# Mutating a minibinder against an HMA domain-containing protein

The binder covers one edge of the target's β-sheet, the adjoining sheet face and the end of a nearby helix. The target is an HMA domain-containing protein from Clostridiaceae, and the binder has 94 residues. Nothing here was made or assayed: all structures and outcomes are computed.

Target: MKSSIKIIGMKTSEDIKKIKNAVASNTGVVACEINKEKGEVSIIYDDYFSKLDKIIDSIELLGYTVV

Starting binder: GPKIEIKQEGDNIFIILEDEKGEVREWELFLKNFEPVSYGFIFSAIATIISDFKEEVKDPEEIELIVGGDTSEKFIEKLKKLSKKFNLKLRILQ

Structure prediction before any mutation:
């Protein structure tokens, strides 16, 4: 499963590290790509282990808004 | 020309994509998450990244696949099979 999401507030290298760590903490997430300039994150995951809504929840818990 | 570089750093694999204009994109694969996910799914994810890149470049037959010298022999064998499947120009660094 490959999904792309847009994140408001992802501006600094520290933001990228936090978001990448949150994404990677979800079981079944295999890979991600972050486009800082567009505020976009692409995620490849096995949806048997994780759903996109759960991955988004982990990002929003850090205080970022997913659009 | 367009390039795909695959290298391992610590617990992660990085796939670096560079198009004909020199624009660079980077995927990070999380090795620590591989235990519950099948090994075949990991290579399916790599194949997806390669396939999407081939659709984005002007000359997909010119894509060079560059594999870092610290990559395991077992992983290199799988990458050789992917290189053949996608008609990539494989180069293994030493």
């Amino acid at each position: 499963m490959k999904s792309s999401i847009k994140i408001i507030g992802m501006k600094t290298s520290e933001d990228i590290k936090k978001i990448k760590n949150a994404v990677a903490s979800n079981t079944g997430v295999v890979a991600c790509e972050i486009n800082k300039e567009k505020g976009e994150v692409s995620i490849i995951y096995d949806d048997y282990f994780s759903k996109l809504d759960k991955i988004i929840d982990s990002i929003e818990l850090l205080g970022y808004t997913v659009v | 020309g367009p390039k795909i570089e695959i290298k391992q750093e610590g617990d992660n694999i990085f796939i670096i994509l560079e198009d004909e204009k020199g624009e660079v994109r980077e995927w990070e694969l999380f090795l620590k998450n591989f235990e519950p996910v099948s090994y075949g799914f990991i290579f399916s994810a790599i194949a997806t990244i390669i396939s999407d890149f081939k659709e984005e470049v002007k000359d997909p037959e010119e894509i060079e696949l560059i594999v870092g010298g610290d990559t395991s022999e077992k992983f290199i064998e799988k990458l050789k099979k992917l290189s053949k499947k996608f008609n990539l120009k494989l180069r293994i660094l030493q």

The binder's third strand pairs with target V30 and C32, while its first helix lies over target I44. Each round mutates the incumbent, the best design so far, and mutations carry forward only if they improve on it.

## Round 1: E to D at position 26, F to A at 34, A to V at 45

Binder E26 and F34 only graze the target, and A45 rests on target I44. The variant comes out behind in the prediction. V45 still meets I44, but A34 has no stable contact, and binder W27 loses its hydrogen bond to target E33. The larger valine may shift the helix.

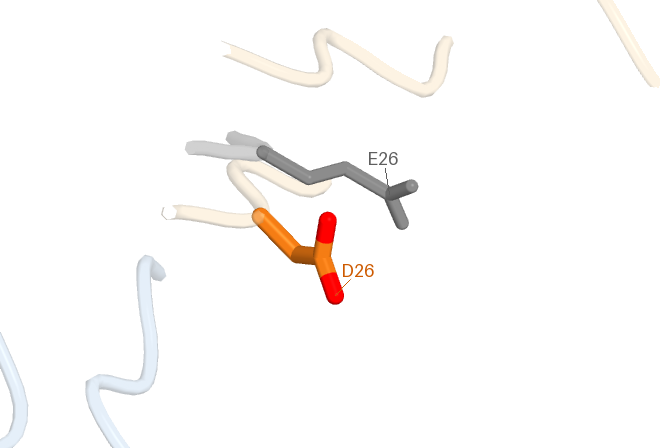
E to D at position 26, with the old side chain gray and the new one orange; target residues, blue in these close-ups, are too distant to appear. Here and below, any dashes link polar atoms that lie close in one sampled model; the text follows the consensus of the predictions, so the two can differ.

## Round 2: R to K at position 25, E to F at 28, V to L at 37

Binder R25 and E28 form salt bridges with target E33 and K20, respectively, and V37 touches target G28, V30, D46 and F49. The calculation strongly disfavors this set. Both bridges disappear, although F28 lies against K20 and keeps the backbone pairing, and L37 reaches only F49. Lost charge pairing is a plausible cause.

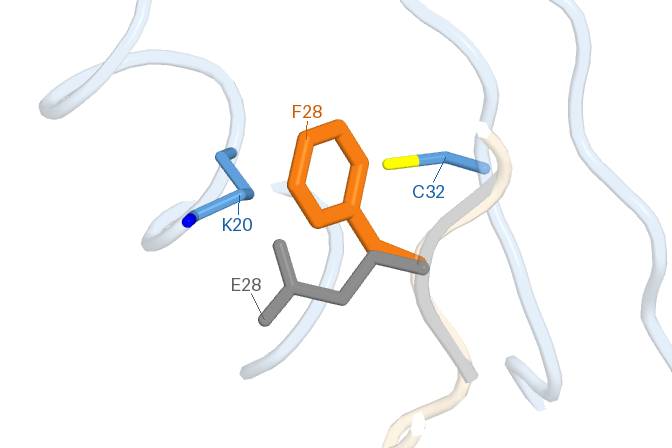
E to F at position 28, beside target K20 and C32.

## Round 3: W to V at position 27, F to M at 41, T to W at 48, I to Y at 49

Binder W27 spans target K2, A31, C32, E33, S42 and I44. F41 covers target V30 and I44 through D46, T48 brushes K2, and I49 meets I44. By the model, the mutant is less likely to bind. V27 reaches only E33, and M41 only V30 and D46. W48 leans on K2 and Y49 hydrogen-bonds to E33, apparently too little to replace the broad indole ring.

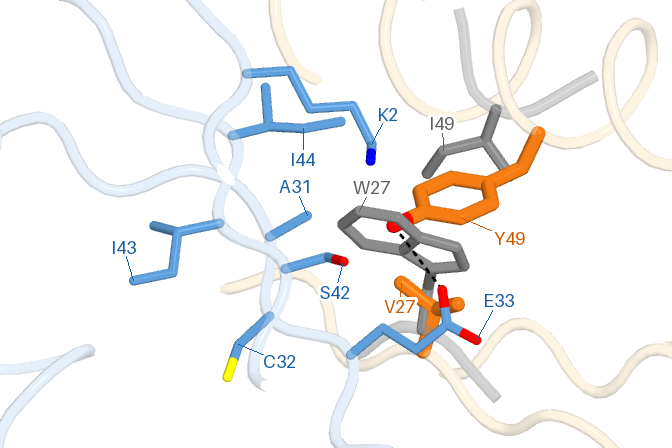
W to V at position 27 and I to Y at 49, with target residues including K2, E33 and I44.

## Round 4: E to D at position 28, P to A at 36

Binder E28 pairs with target K20, and P36 sits against target T27 and F49. This pair comes out ahead in the prediction and enters the incumbent. The shorter D28 keeps the salt bridge and also nestles against K20, while A36 retains only T27. Binder K32 gains contact with target A24, and binder N33 with N26 and T27, so the loop may settle better without proline.

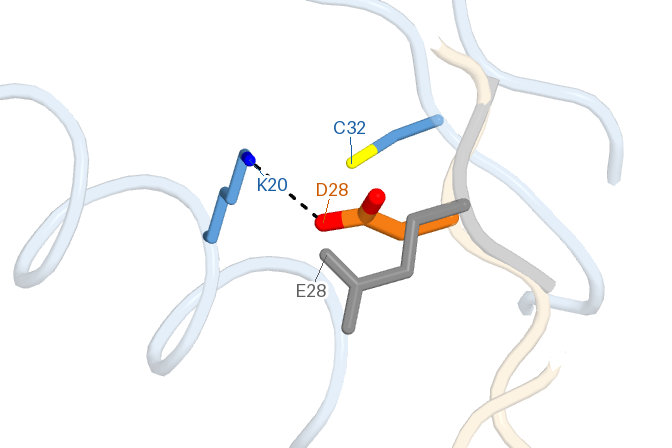
E to D at position 28, near target K20 and C32.

## Round 5: L to A at position 29, A to P at 36

Binder L29 contacts target A31, and A36 contacts T27. The result is disfavored by the calculation. A29 hardly reaches the target, P36 has no lasting contact, and binder K32, N33 and V37 each give up a contact. The cost may lie in this loosened loop.

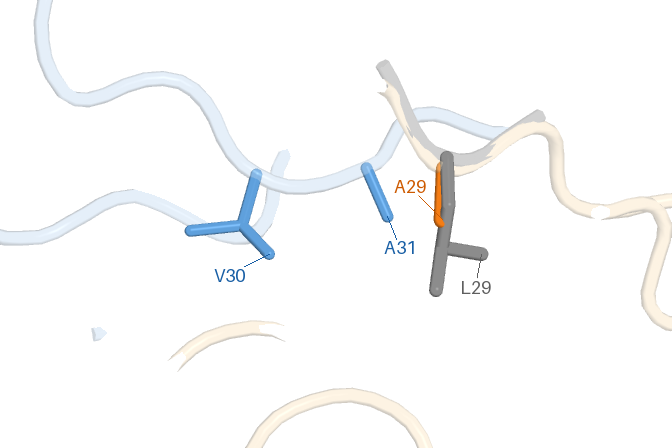
L to A at position 29, opposite target V30 and A31.

## Round 6: R to N at position 25, V to I at 37, A to L at 45

Binder R25 lies on target E33, V37 on G28 and V30, and A45 on I44. The design falls far behind in the prediction. N25 turns to target N35, I37 keeps only V30, and L45 stays on I44. Binder W27 loses target K2 and S42, suggesting that the binder shifts, perhaps pushed by the leucine.

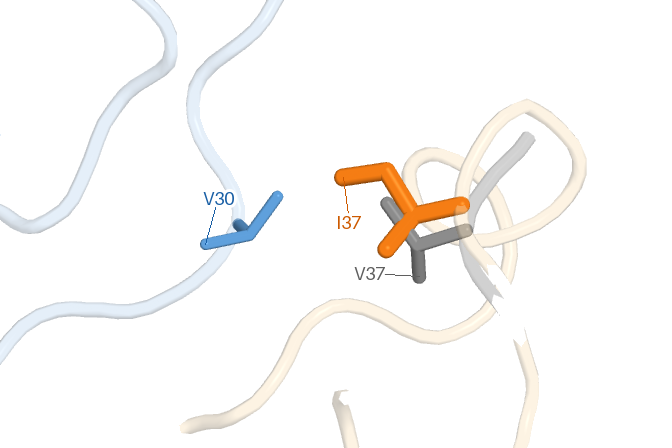
V to I at position 37 near target V30, with the old binder overlaid on the new pose.

## Round 7: L to A at position 29, F to L at 30, F to I at 41, A to H at 45

Binder L29 touches target A31, and F30 sits among target A24, V29, A31 and C32. F41 and A45 share target I44. The model finds this variant much less likely to bind and cannot place it reliably, so no new contacts can be read. Removing two aromatic rings while enlarging position 45 may spoil the fit.

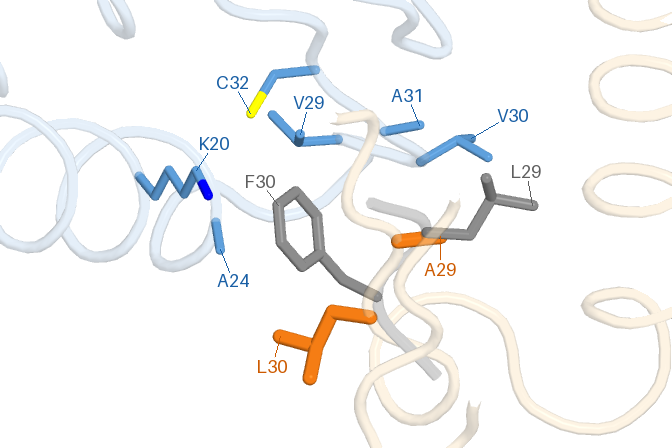
F to L at position 30 and L to A at 29, with target residues including A24, V29 and A31.

## Round 8: R to Y at position 25, D to Q at 28, K to H at 32, I to M at 49

Binder R25 meets target E33, D28 bridges to K20, K32 touches A24, and I49 touches I44. The calculation disfavors the combination. Y25 only skims E33, and Q28 offers K20 a neutral hydrogen bond. H32 bonds to the A24 backbone and M49 keeps I44. Removing the charges at 25 and 28 probably weakens complementarity.

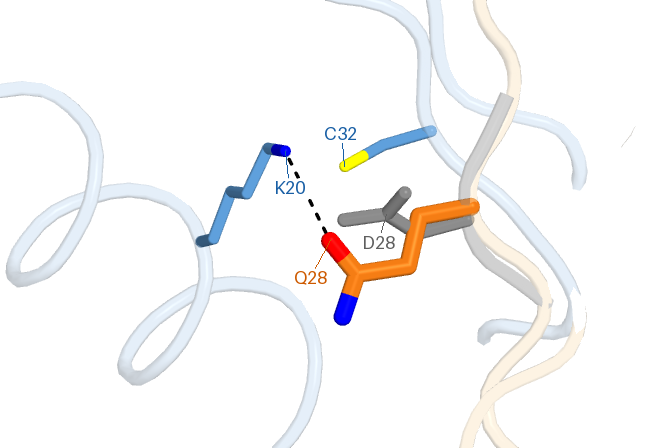
D to Q at position 28, alongside target K20 and C32.

## Round 9: L to A at position 29, K to R at 32, F to R at 41, E to D at 61

Binder L29 rests on target A31, K32 on A24, and F41 on V30 and I44 through D46; E61 makes no stable contact. By the model, this design is more likely to bind, and it becomes the incumbent. A29 keeps A31, R41 keeps only V30, and D61 stays clear. R32 hydrogen-bonds to the backbone of target A24, N26 and V29 as binder N33 loses contacts there. Arginine's multiple donors may suit the carbonyls at this helix end, though no mutation is isolated.

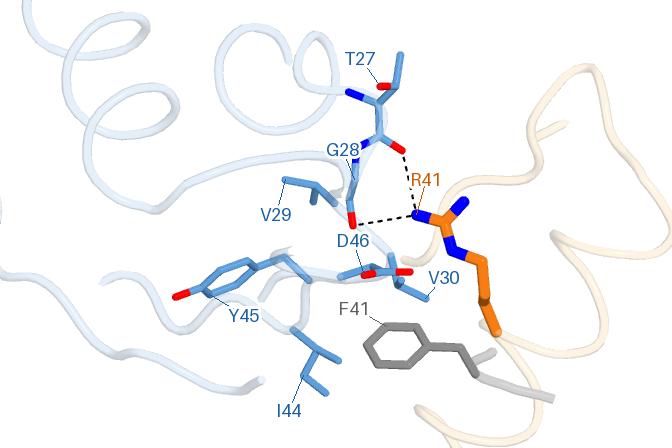
F to R at position 41, with target residues including V30, I44 and D46.

## Round 10: F to E at position 30, R to K at 41

Binder F30 fills the patch between target A24 and C32 and pairs with the V30 backbone; R41 lies on V30. The prediction puts the mutant far behind. K41 gains a salt bridge to target D46, but E30 loses both packing and strand pairing. A carboxylate is probably a poor match for this nonpolar patch.

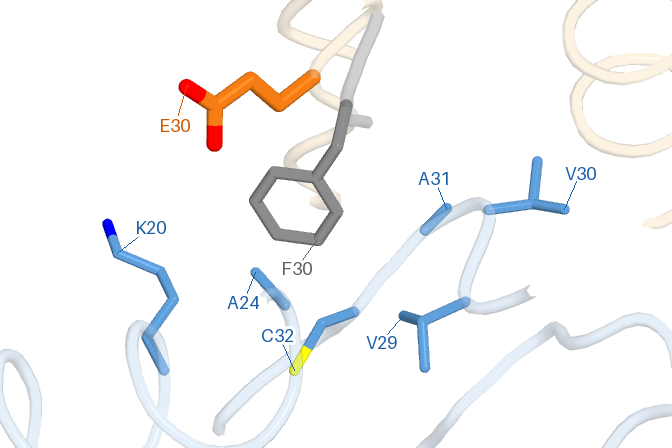
F to E at position 30, facing target A24, V29, V30, A31 and C32.

## Round 11: E to Y at position 5, A to L at 29, R to K at 41, I to V at 92

Binder A29 touches target A31 and R41 touches V30, while E5 and I92 are off the interface. These mutations are disfavored by the calculation. L29 keeps A31, and K41 again trades V30 for D46. As in round 10, binder W27 loses its bond to target E33 and binder R32 its bond to V29, hinting that lysine supports the pose less well.

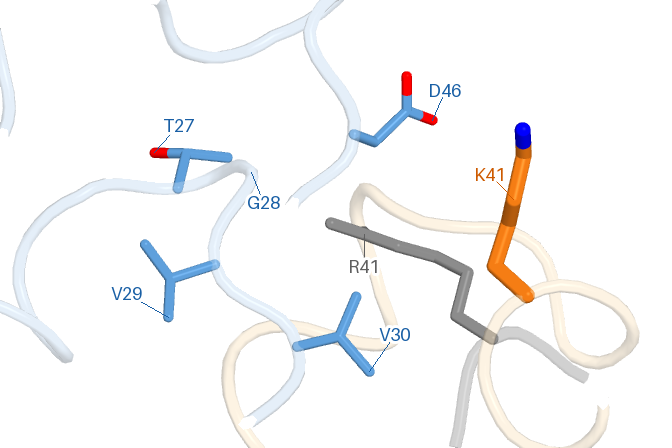
R to K at position 41, near target V30 and D46.

## Round 12: D to E at position 28, T to I at 48, L to F at 90

Binder D28 pairs with target K20; T48 and L90 have no persistent contacts. The variant comes out about level in the prediction, so the incumbent stays. E28 preserves the bridge and I48 reaches target I44, while binder A29 leaves A31. Either acid seems adequate at 28.

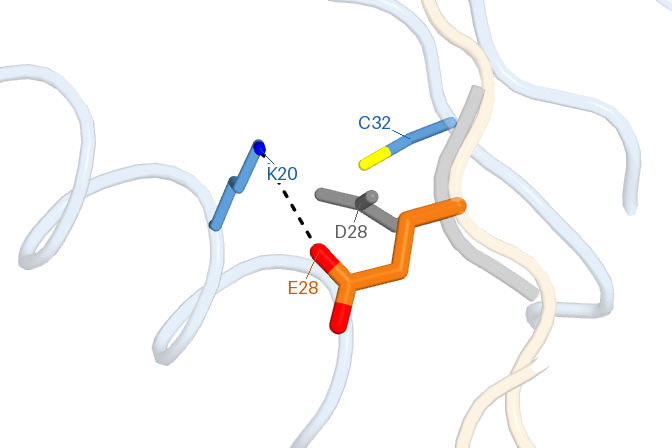
D to E at position 28, next to target K20 and C32.

## Round 13: R to K at position 25, R to E at 41, A to E at 45

Binder R25 bridges to target E33, R41 touches V30, and A45 touches V30 and I44. This mutant is far less likely to bind, by the model, which finds no dependable placement. E41 could repel target D46, and E45 would press a charge against nonpolar side chains.

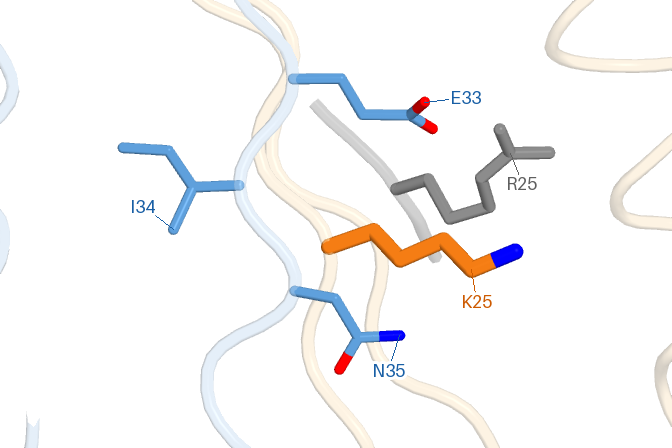
R to K at position 25, with target E33, I34 and N35.

## Round 14: Q to E at position 8, W to F at 27, D to E at 28, R to P at 41

Binder W27 covers the target's sheet and bonds to E33, D28 pairs with K20, R41 meets V30, and Q8 is off the interface. The calculation weighs heavily against the set. E28 and P41 keep their partners, but F27 touches only E33 and I44 and cannot donate the hydrogen bond. Binder R25 also nears the like-charged target K2. The smaller ring and a proline in the helix may both contribute.

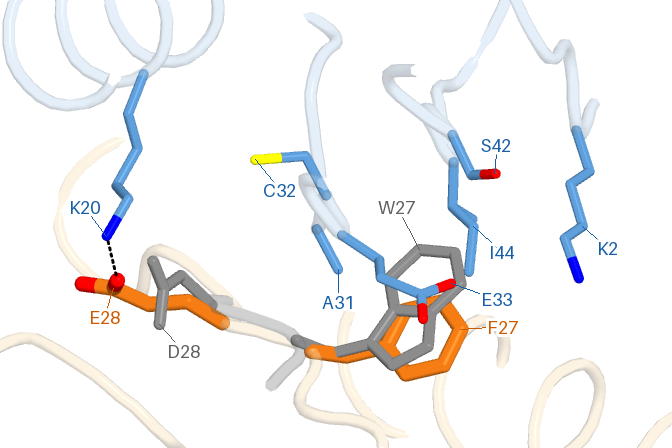
W to F at position 27 and D to E at 28, with target residues including K2, K20, E33 and I44.

## Round 15: Q to E at position 8, A to P at 36, K to P at 74

None of binder Q8, A36 and K74 holds a stable target contact. The design comes out ahead in the prediction and replaces the incumbent. The new residues also stay clear, while binder N33 takes up backbone bonds to target A24, N26 and V29, and binder R32 and A29 lose contacts. Any benefit is presumably indirect; the contacts do not explain it.

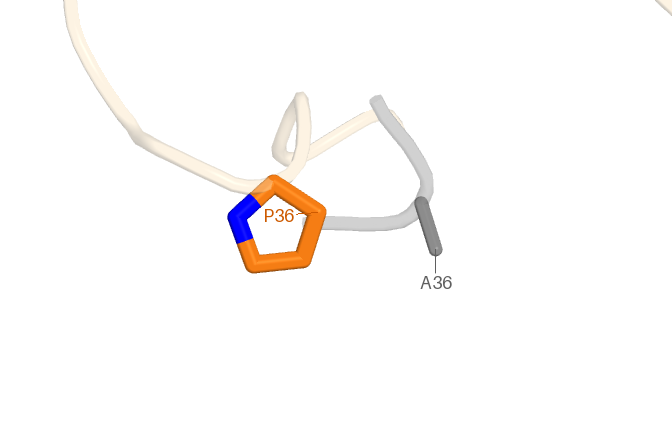
A to P at position 36, with the old binder overlaid on the new pose and no target residue near enough to draw.

## Round 16: D to E at position 28, L to M at 65, L to F at 90

Binder D28 bridges to target K20, whereas L65 and L90 lie off the interface. By the model, binding is about equally likely, and the incumbent stands. E28 keeps the bridge and backbone pairing, and M65 and F90 add no contacts, again suggesting that charge matters more than length at 28.

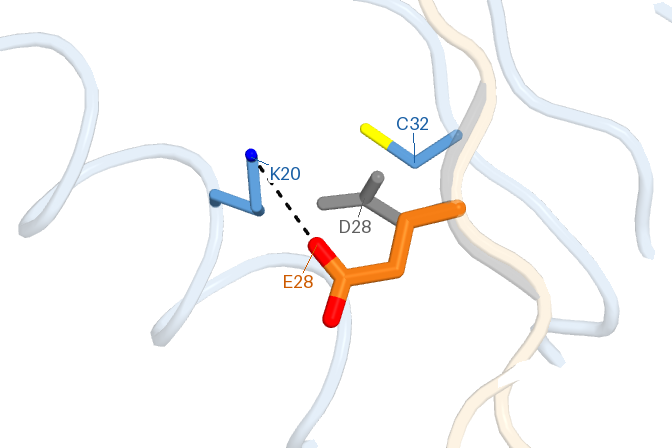
D to E at position 28, shown with target K20 and C32.

## The final design and the target's preferences

The round 15 design is the best overall, far ahead of the start in the prediction and with a confidently modelled interface. It carries E8, D28, A29, R32, R41, D61 and P74, with position 36 back to proline.

Final binder: GPKIEIKEEGDNIFIILEDEKGEVREWDAFLRNFEPVSYGRIFSAIATIISDFKEEVKDPDEIELIVGGDTSEPFIEKLKKLSKKFNLKLRILQ

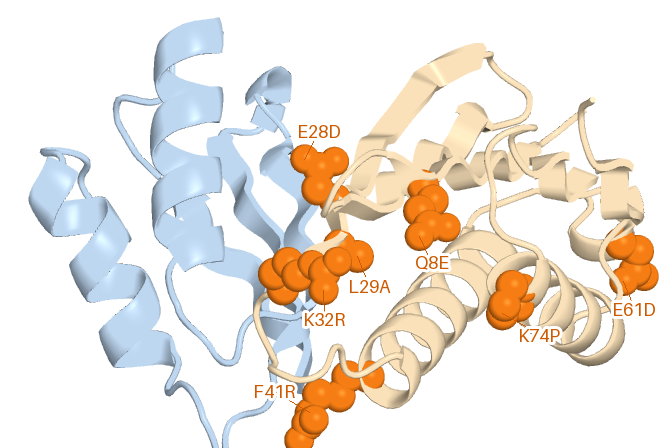
The final complex, with the target pale blue, the binder pale orange and side chains that differ from the start as orange spheres.

Because mutations came in groups, individual preferences are inferred. The predictions favor a binder strand paired with target V30 and C32, carrying tryptophan at 27 across the sheet and phenylalanine at 30 against target A24 and V29. They favor arginine at 25 opposite target E33, and either acid at 28 opposite target K20. Loop positions 32 and 33 suit hydrogen-bond donors that reach the backbone of target A24, N26 and V29.

On the binder's helix, the favored design places R41 against target V30 and D46, a small A45 alongside T48 and I49 over target I44, and D52 opposite target K2. The calculations argue against replacing the aromatics at 27 and 30 or the arginine at 25, neutralizing 28, enlarging or charging 45, and putting lysine or an acid at 41.